Interviewer: A charged glutamate sits amid the greasy helical surface of our target, a RelE/ParE family toxin from Hyphobacterium. The binder is a nanobody, numbered sequentially.

The target: MPRFRLSREAASDIEAIAHYTVEQWGDAQAIAYIDGLRATCEQIANHPELGVLIDGFEGKVRRFRSGHHVLHYRVRDGVMEIIAFRHKRSRKA

The starting nanobody: QVQLQESGGGLVQPGGSLRLSCAASGTISRFSIIGWYRQAPGKERELVASIILGRFKIYAESVEGRFTISRDNVKNTLYLQMNSLKPEDTAMYYCRDRSSDSWGQGTQVTVSS

Modelled complex:
Amino acid sequence: MPRFRLSREAASDIEAIAHYTVEQWGDAQAIAYIDGLRATCEQIANHPELGVLIDGFEGKVRRFRSGHHVLHYRVRDGVMEIIAFRHKRSRKA
Amino acid sequence: QVQLQESGGGLVQPGGSLRLSCAASGTISRFSIIGWYRQAPGKERELVASIILGRFKIYAESVEGRFTISRDNVKNTLYLQMNSLKPEDTAMYYCRDRSSDSWGQGTQVTVSS
Repeated sequence: MPRFRLSREAASDIEAIAHYTVEQWGDAQAIAYIDGLRATCEQIANHPELGVLIDGFEGKVRRFRSGHHVLHYRVRDGVMEIIAFRHKRSRKA
Repeated sequence: QVQLQESGGGLVQPGGSLRLSCAASGTISRFSIIGWYRQAPGKERELVASIILGRFKIYAESVEGRFTISRDNVKNTLYLQMNSLKPEDTAMYYCRDRSSDSWGQGTQVTVSS
């Protein structure tokens, strides 16, 4: 059973992040960065209260920073869902 | 340049299983971003499953728990095990290596009685 799941947007986001980080930083640093993002997903799945609550739509959306990205997430039906991975300097962060 | 060839599609009854294969003409890097996409008639192509840099497997919500992506680096082949198939899984399935921006030509999966 997964501790968390990715929305369609989040899945697209993490593919794009991985592609960009390989191009900009090379393989070793990109792997370390993606491992960091995965570890953060696991951390907030275990402790969803760590993120800052945003007055959001259904499910009370929270945000949590990991490196250069901010994870937007919620808990639905007892499962943590990553809604998006947004760059920290994005207007949507 | 990597060239990709999908196989394993076919006609299957609801609840059945299929295993798709994607053979590569060159070595797919262990640091690749490689996965399966599908396109049903009248719909946009969508991600089904991907392996990110050999570290992170992701699945579309609609297939999670039913499909399993895997990779055999010795055979230079990507797989998609599809279980508990439903009519809504009917689509052309494509293999993509995003790192080289390569697509296969697709293999048809049809789930019908």

How does it meet that glutamate?

Designer: Target Glu15 accepts hydrogen bonds from binder Tyr37 and Ser50 and forms a salt bridge with Arg98. Nearby, the binder's Ile52, Leu53, Phe56 and Ile58, all in CDR2, cover hydrophobic surface. Every structure and binding effect here comes from computation, not experiment.

Interviewer: What is the expected affinity change for p.Phe31Arg/p.Ser50His/p.Ile58Lys?

Designer: A decrease, with no reliable pose. In the baseline, CDR1's Phe31 touches target Asp27 and Ile31, while CDR2's Ile58 covers target Leu6, Ala11, Ile14 and Glu15. Charges probably suit those largely nonpolar spots poorly, and histidine may crowd the place where Ser50 bonds.

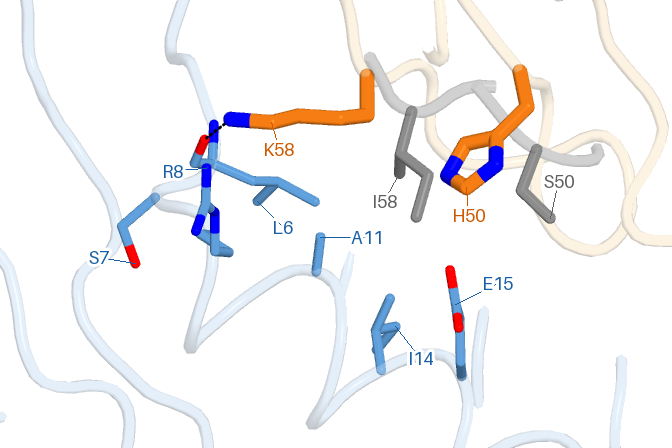
Mutations p.Ile58Lys and p.Ser50His near target Leu6, Ala11, Ile14 and Glu15, with old side chains gray, new ones orange and target residues blue. The close-ups each come from a single predicted structure, whose polar contacts are dashed; only those that persist from model to model count as bonds in the text.

Interviewer: Is predicted binding preserved, improved or reduced following p.Ser50Thr/p.Arg98Lys?

Designer: Improved, so this mutant becomes the baseline. In CDR3, Lys98 keeps the salt bridge to target Glu15 but lets go of His19. Thr50 only grazes Glu15, and Tyr37's hydrogen bond disappears too. Binder Phe56 gains target Leu6 and Cys41, so better seating of that ring may outweigh the polar losses.

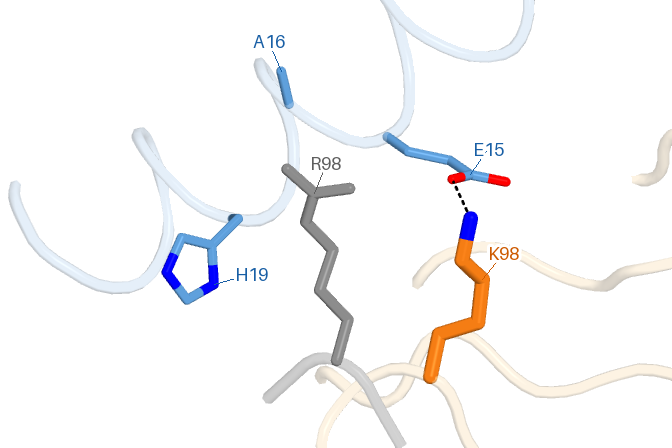
Mutation p.Arg98Lys beside target Glu15, Ala16 and His19.

Interviewer: Is binding lost in the model with p.Phe31Leu/p.Ile33Thr/p.Leu53Val?

Designer: No, it's gained, and all three carry forward. In CDR1, Ile33 merely touched target Glu15, whereas Thr33 hydrogen-bonds to it, plausibly a better match for a carboxylate. Leu31 trades target Val22 and Asp27 for Ala30 and Ile31. Val53 reaches only target Glu15 and Ala18, giving up most of leucine's hydrophobic patch. No single mutation can claim the gain.

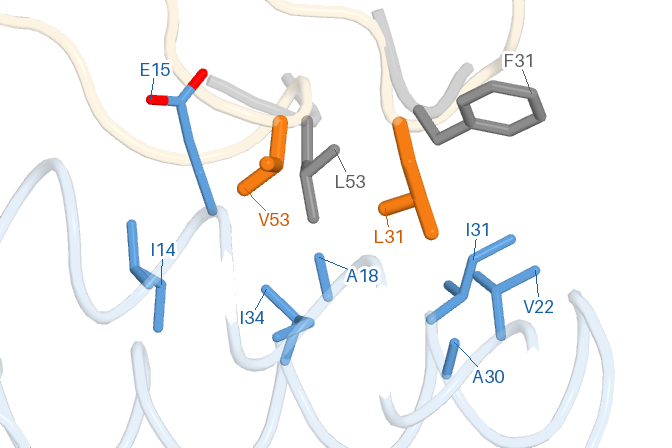
Mutations p.Leu53Val and p.Phe31Leu near target Ala18, Val22, Ala30 and Ile31, with the old binder laid onto the new pose.

Interviewer: Characterise the predicted effect of p.Leu31Ile/p.Thr33Val/p.Lys98Arg.

Designer: Unfavourable: binding suffers. Valine is shaped like threonine but lacks its hydroxyl, so the hydrogen bond to target Glu15 goes, a likely cost. Arg98 retains the salt bridge, and the binder's new Ile31 lies against target Val22, Asp27 and Ile31.

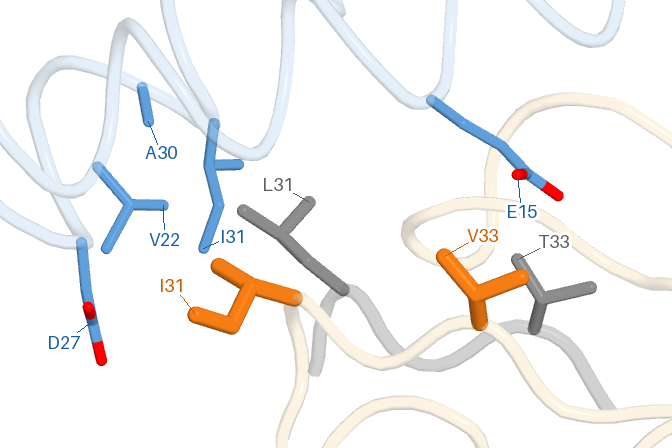
Mutations p.Leu31Ile and p.Thr33Val with target Glu15, Val22, Asp27 and Ile31.

Interviewer: How would p.Leu31Pro/p.Phe56Ile change the modelled interaction?

Designer: It would weaken it greatly, and the pose shifts. Phe56 nestles among target Phe4, Leu6, Ile14 and Arg38, but Ile56 ends up on target Ile31 and Ile34. Pro31 moves to target His19, Val22 and Glu23. Hydrophobicity alone may not substitute for a flat ring.

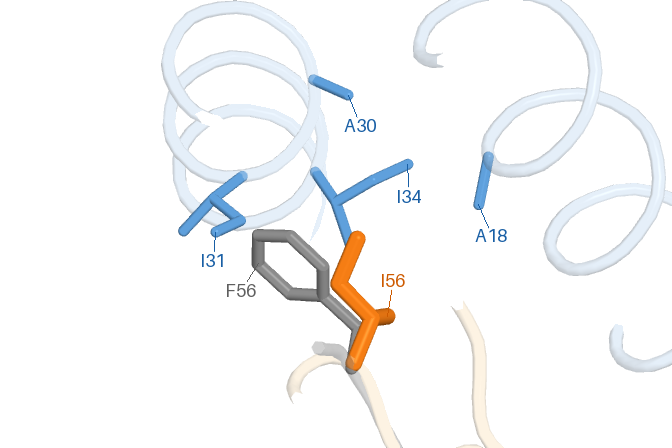
Mutation p.Phe56Ile near target Ile31 and Ile34, with the old binder laid onto the new pose.

Interviewer: What affinity change is expected for p.Arg30Ile/p.Leu31Ala/p.Phe56Pro?

Designer: A large decrease, without a dependable pose. The CDR1 pair Arg30 and Leu31 both rest on target Ile31 in the baseline. Alanine offers less surface there, while proline probably cannot fill Phe56's pocket and may distort CDR2.

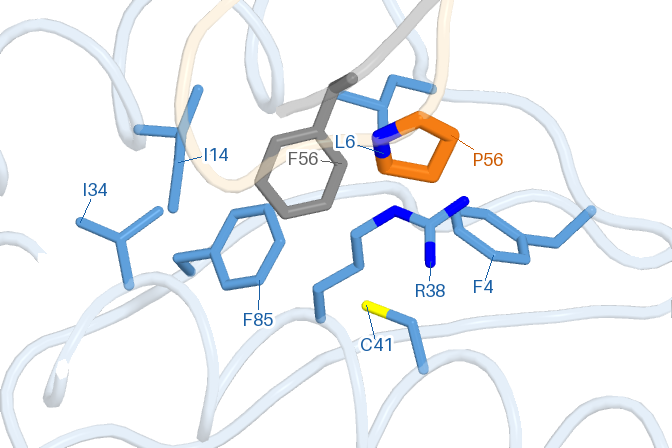
Mutation p.Phe56Pro among target Phe4, Leu6, Ile14 and Arg38, with the mutant laid onto the earlier pose.

Interviewer: Does p.Leu31Arg/p.Thr33Ser/p.Ile58Asn preserve, improve or reduce computed binding?

Designer: It reduces it. Ser33 keeps the hydrogen bond to target Glu15, and Asn58 adds one to the backbone of target Leu6. However, Arg31 leaves target Ala30 and Ile31 for Val22, and binder Glu64, in the framework, loses its salt bridge with target Arg5. The extra hydrogen bond apparently cannot compensate.

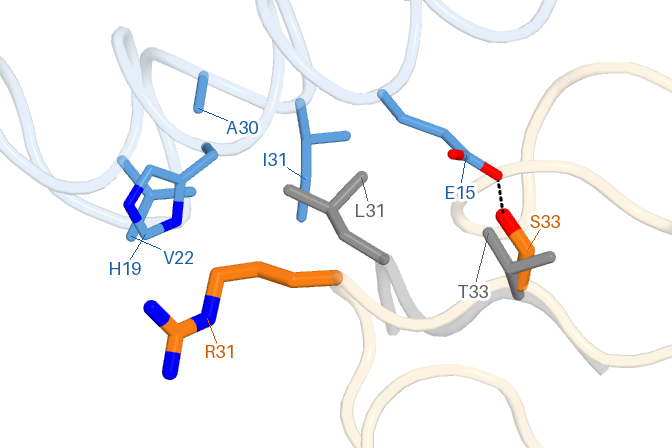
Mutations p.Leu31Arg and p.Thr33Ser with target Glu15, Val22, Ala30 and Ile31.

Interviewer: Is predicted binding lost with p.Ile52Arg/p.Val53Pro/p.Phe56Leu?

Designer: Yes, it declines sharply, and no credible pose emerges. Ile52 lies against target Ala11 and Glu15, where arginine may be too long despite its complementary charge. Proline constrains the loop where Val53 meets target Ala18, and leucine removes the ring at 56.

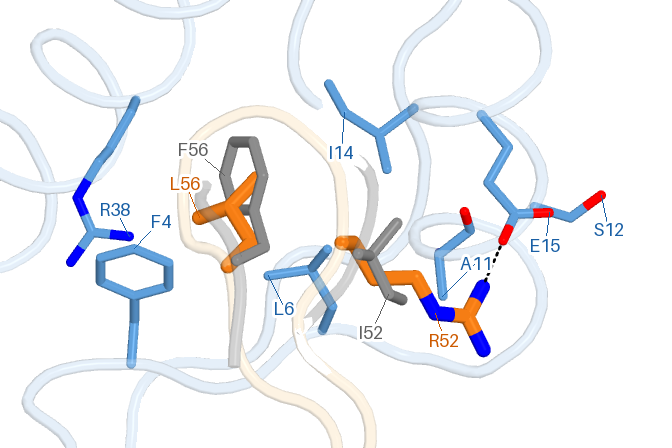
Mutations p.Phe56Leu and p.Ile52Arg near target Phe4, Leu6, Ala11 and Glu15.

Interviewer: Characterise the modelled effect of p.Ile52Asp/p.Val53Ile/p.Arg55Tyr.

Designer: Very unfavourable, with no trustworthy pose. In the baseline, CDR2's Arg55 forms a salt bridge with target Asp35 and a backbone hydrogen bond with Arg38. Tyrosine cannot supply that charge, and Asp52 would put an acid beside target Glu15. Either seems costlier than enlarging Val53.

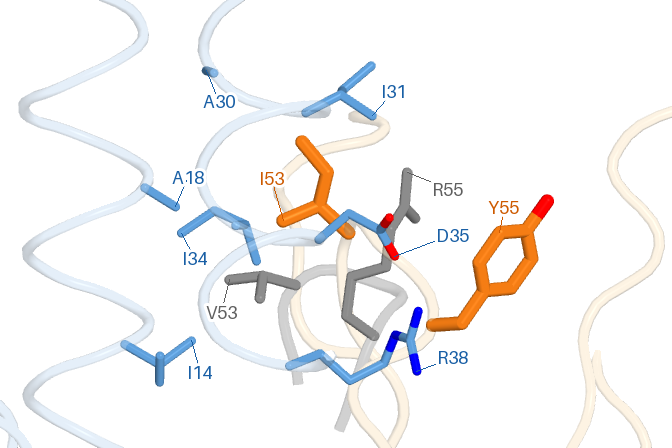
Mutations p.Val53Ile and p.Arg55Tyr near target Ala18, Ile34, Asp35 and Arg38.

Interviewer: How would p.Phe56Asn/p.Ile58Phe alter the predicted interaction?

Designer: It would weaken it severely, leaving the placement unresolved. Asparagine is small and polar for Phe56's greasy pocket. A ring at 58, where isoleucine touches target Leu6, does not appear to make up for it.

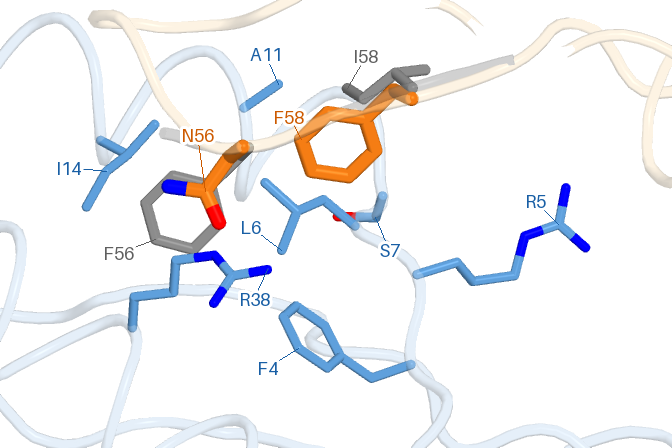
Mutations p.Phe56Asn and p.Ile58Phe near target Phe4, Leu6 and Ile14, with the mutant laid onto the earlier pose.

Interviewer: What is the expected affinity change for p.Arg30Glu/p.Arg55Tyr/p.Phe56Gly?

Designer: A steep decrease, with no convincing pose. Glycine presumably leaves the pocket empty, tyrosine forfeits the salt bridge to target Asp35, and Glu30 reverses a charge beside target Ile31.

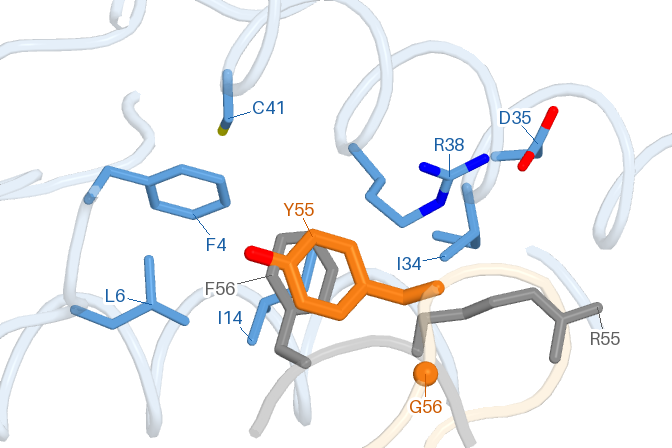
Mutations p.Arg55Tyr and p.Phe56Gly with target Phe4, Leu6, Asp35 and Arg38.

Interviewer: Is modelled binding preserved, improved or reduced following p.Arg55Glu/p.Phe56Ser?

Designer: Greatly reduced, and the pose is uncertain. Glutamate would likely repel target Asp35, which arginine attracts, while serine offers little to the hydrophobic residues around Phe56.

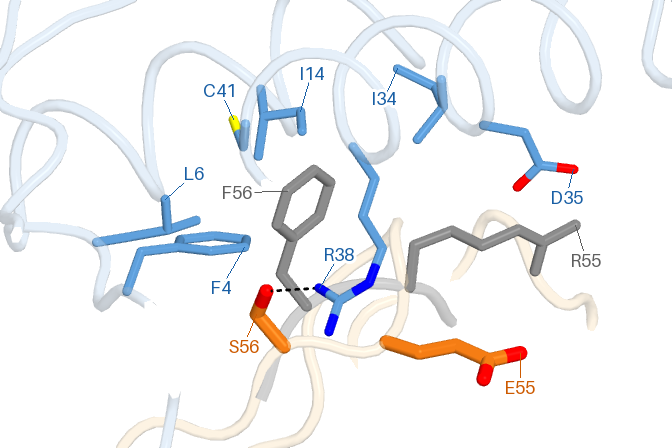
Mutations p.Phe56Ser and p.Arg55Glu with target Phe4, Ile14, Asp35 and Arg38.

Interviewer: Is binding predicted to be lost with p.Thr50Ser/p.Val53Trp/p.Ile58Val?

Designer: No, it's gained, making this mutant the baseline. Where Val53 touched target Glu15 and Ala18, Trp53 spans Ala18, Val22, Ala30, Ile31 and Ile34. Binder Phe56 adds target Ile34 and Leu37. Val58 swaps target Leu6 for Ala11, and position 50 has no lasting contact either way. The broad indole is the likeliest contributor, though it isn't tested alone.

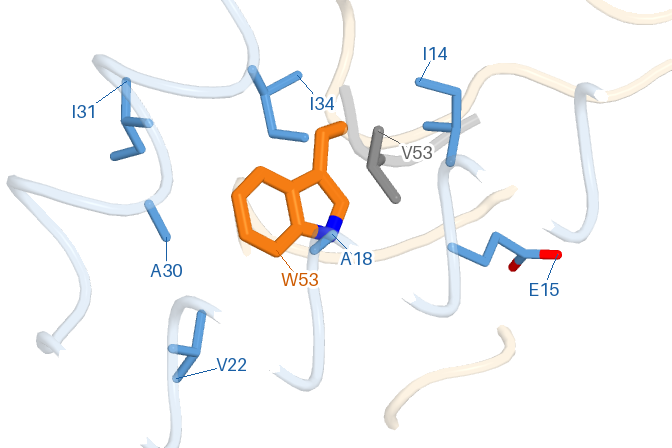
Mutation p.Val53Trp against target Ala18, Val22, Ala30, Ile31 and Ile34.

Interviewer: Characterise the computed effect of p.Trp53Tyr/p.Arg55His.

Designer: Strongly unfavourable. Of tryptophan's partners, Tyr53 keeps only target Ala18 and Ile34. His55 touches target Asp35 and hydrogen-bonds to Arg38, but the salt bridge is gone. Thinner packing and the missing charge may both matter.

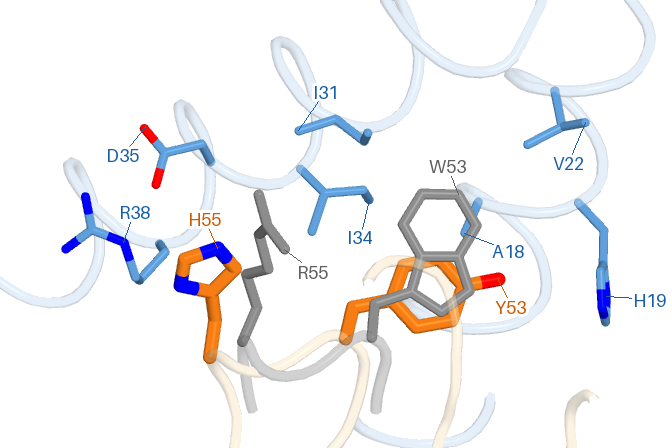
Mutations p.Trp53Tyr and p.Arg55His near target Ala18, Ile34, Asp35 and Arg38.

Interviewer: How would p.Leu31His/p.Thr33Tyr/p.Arg55Gln change the interaction in the model?

Designer: It would weaken it markedly, with no settled pose. Tyrosine has a hydroxyl, but probably overshoots where Thr33 meets target Glu15. Histidine is more polar than the leucine lying on target Asp27 and Ile31, and neutral glutamine cannot form a salt bridge with target Asp35.

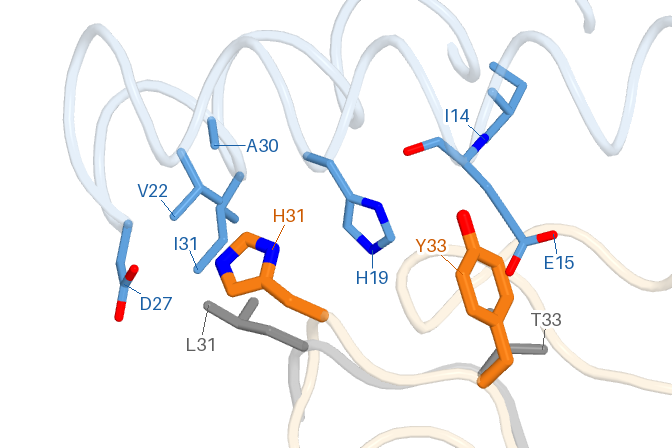
Mutations p.Thr33Tyr and p.Leu31His near target Glu15, Asp27 and Ile31, with the mutant laid onto the earlier pose.

Interviewer: What affinity change is expected for p.Thr33Ile/p.Arg55Asn/p.Phe56Tyr?

Designer: A large decrease, and no reliable placement. The binder gives up Thr33's hydroxyl for target Glu15 and Arg55's charge for target Asp35. Tyr56 might bury a hydroxyl in the nonpolar pocket, but its own cost cannot be separated out.

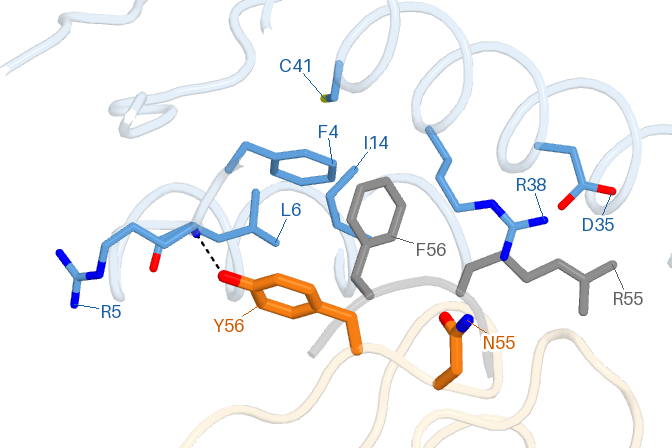
Mutations p.Phe56Tyr and p.Arg55Asn near target Phe4, Leu6, Asp35 and Arg38.

Interviewer: Is predicted binding preserved, improved or reduced following p.Leu31Asp/p.Trp53Leu?

Designer: Much reduced. Leu53 reaches the same target residues as tryptophan, so its contacts don't explain the drop. Asp31 stays on target Ile31 but leaves Asp27, perhaps through repulsion. Binder Thr33 also loses its hydrogen bond to target Glu15, and Ile52 slips off target Ala11 and Ile14.

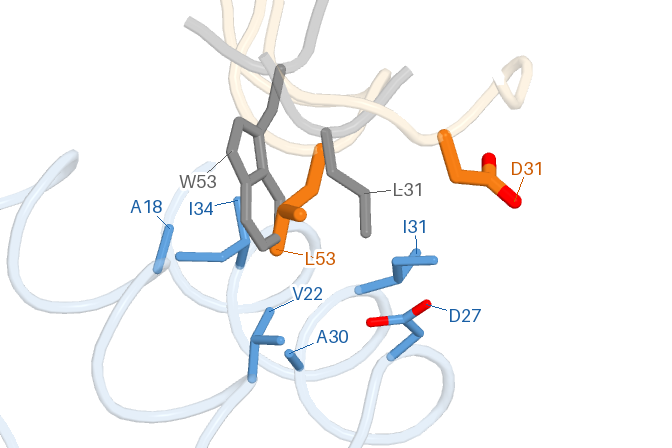
Mutations p.Trp53Leu and p.Leu31Asp with target Ala18, Val22, Asp27 and Ile31.

Interviewer: Which design is best overall?

Designer: The one carrying p.Phe31Leu/p.Ile33Thr/p.Leu53Trp/p.Ile58Val/p.Arg98Lys, with position 50 back to serine. Its interface is confidently modelled, and it is predicted to bind far better than the start.

Its sequence: QVQLQESGGGLVQPGGSLRLSCAASGTISRLSTIGWYRQAPGKERELVASIIWGRFKVYAESVEGRFTISRDNVKNTLYLQMNSLKPEDTAMYYCRDKSSDSWGQGTQVTVSS

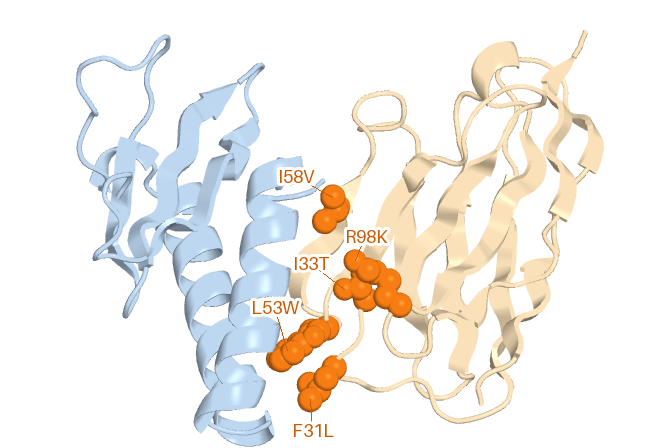
The final complex, target pale blue and binder pale orange, with side chains that differ from the start as orange spheres.

Interviewer: What does this target want from a binder?

Designer: The predictions favour a hydrophobic CDR2 with well-placed polar partners around it. Binder Phe56 fills the pocket of target Phe4, Leu6, Ile14, Ile34, Leu37 and Arg38, while Arg55 pairs with target Asp35. Every mutant replacing either fares far worse, though always alongside other mutations. Trp53 covers the helical patch from target Ala18 to Ile34, with aliphatic side chains favoured at binder positions 31, 52 and 58. Target Glu15 is best served by a small hydroxyl-bearing residue at 33 and a positive charge at 98.

They disfavour charges at 31, 52 and 58, prolines in these contact loops, and giving up the ring at 56 or the positive charge at 55.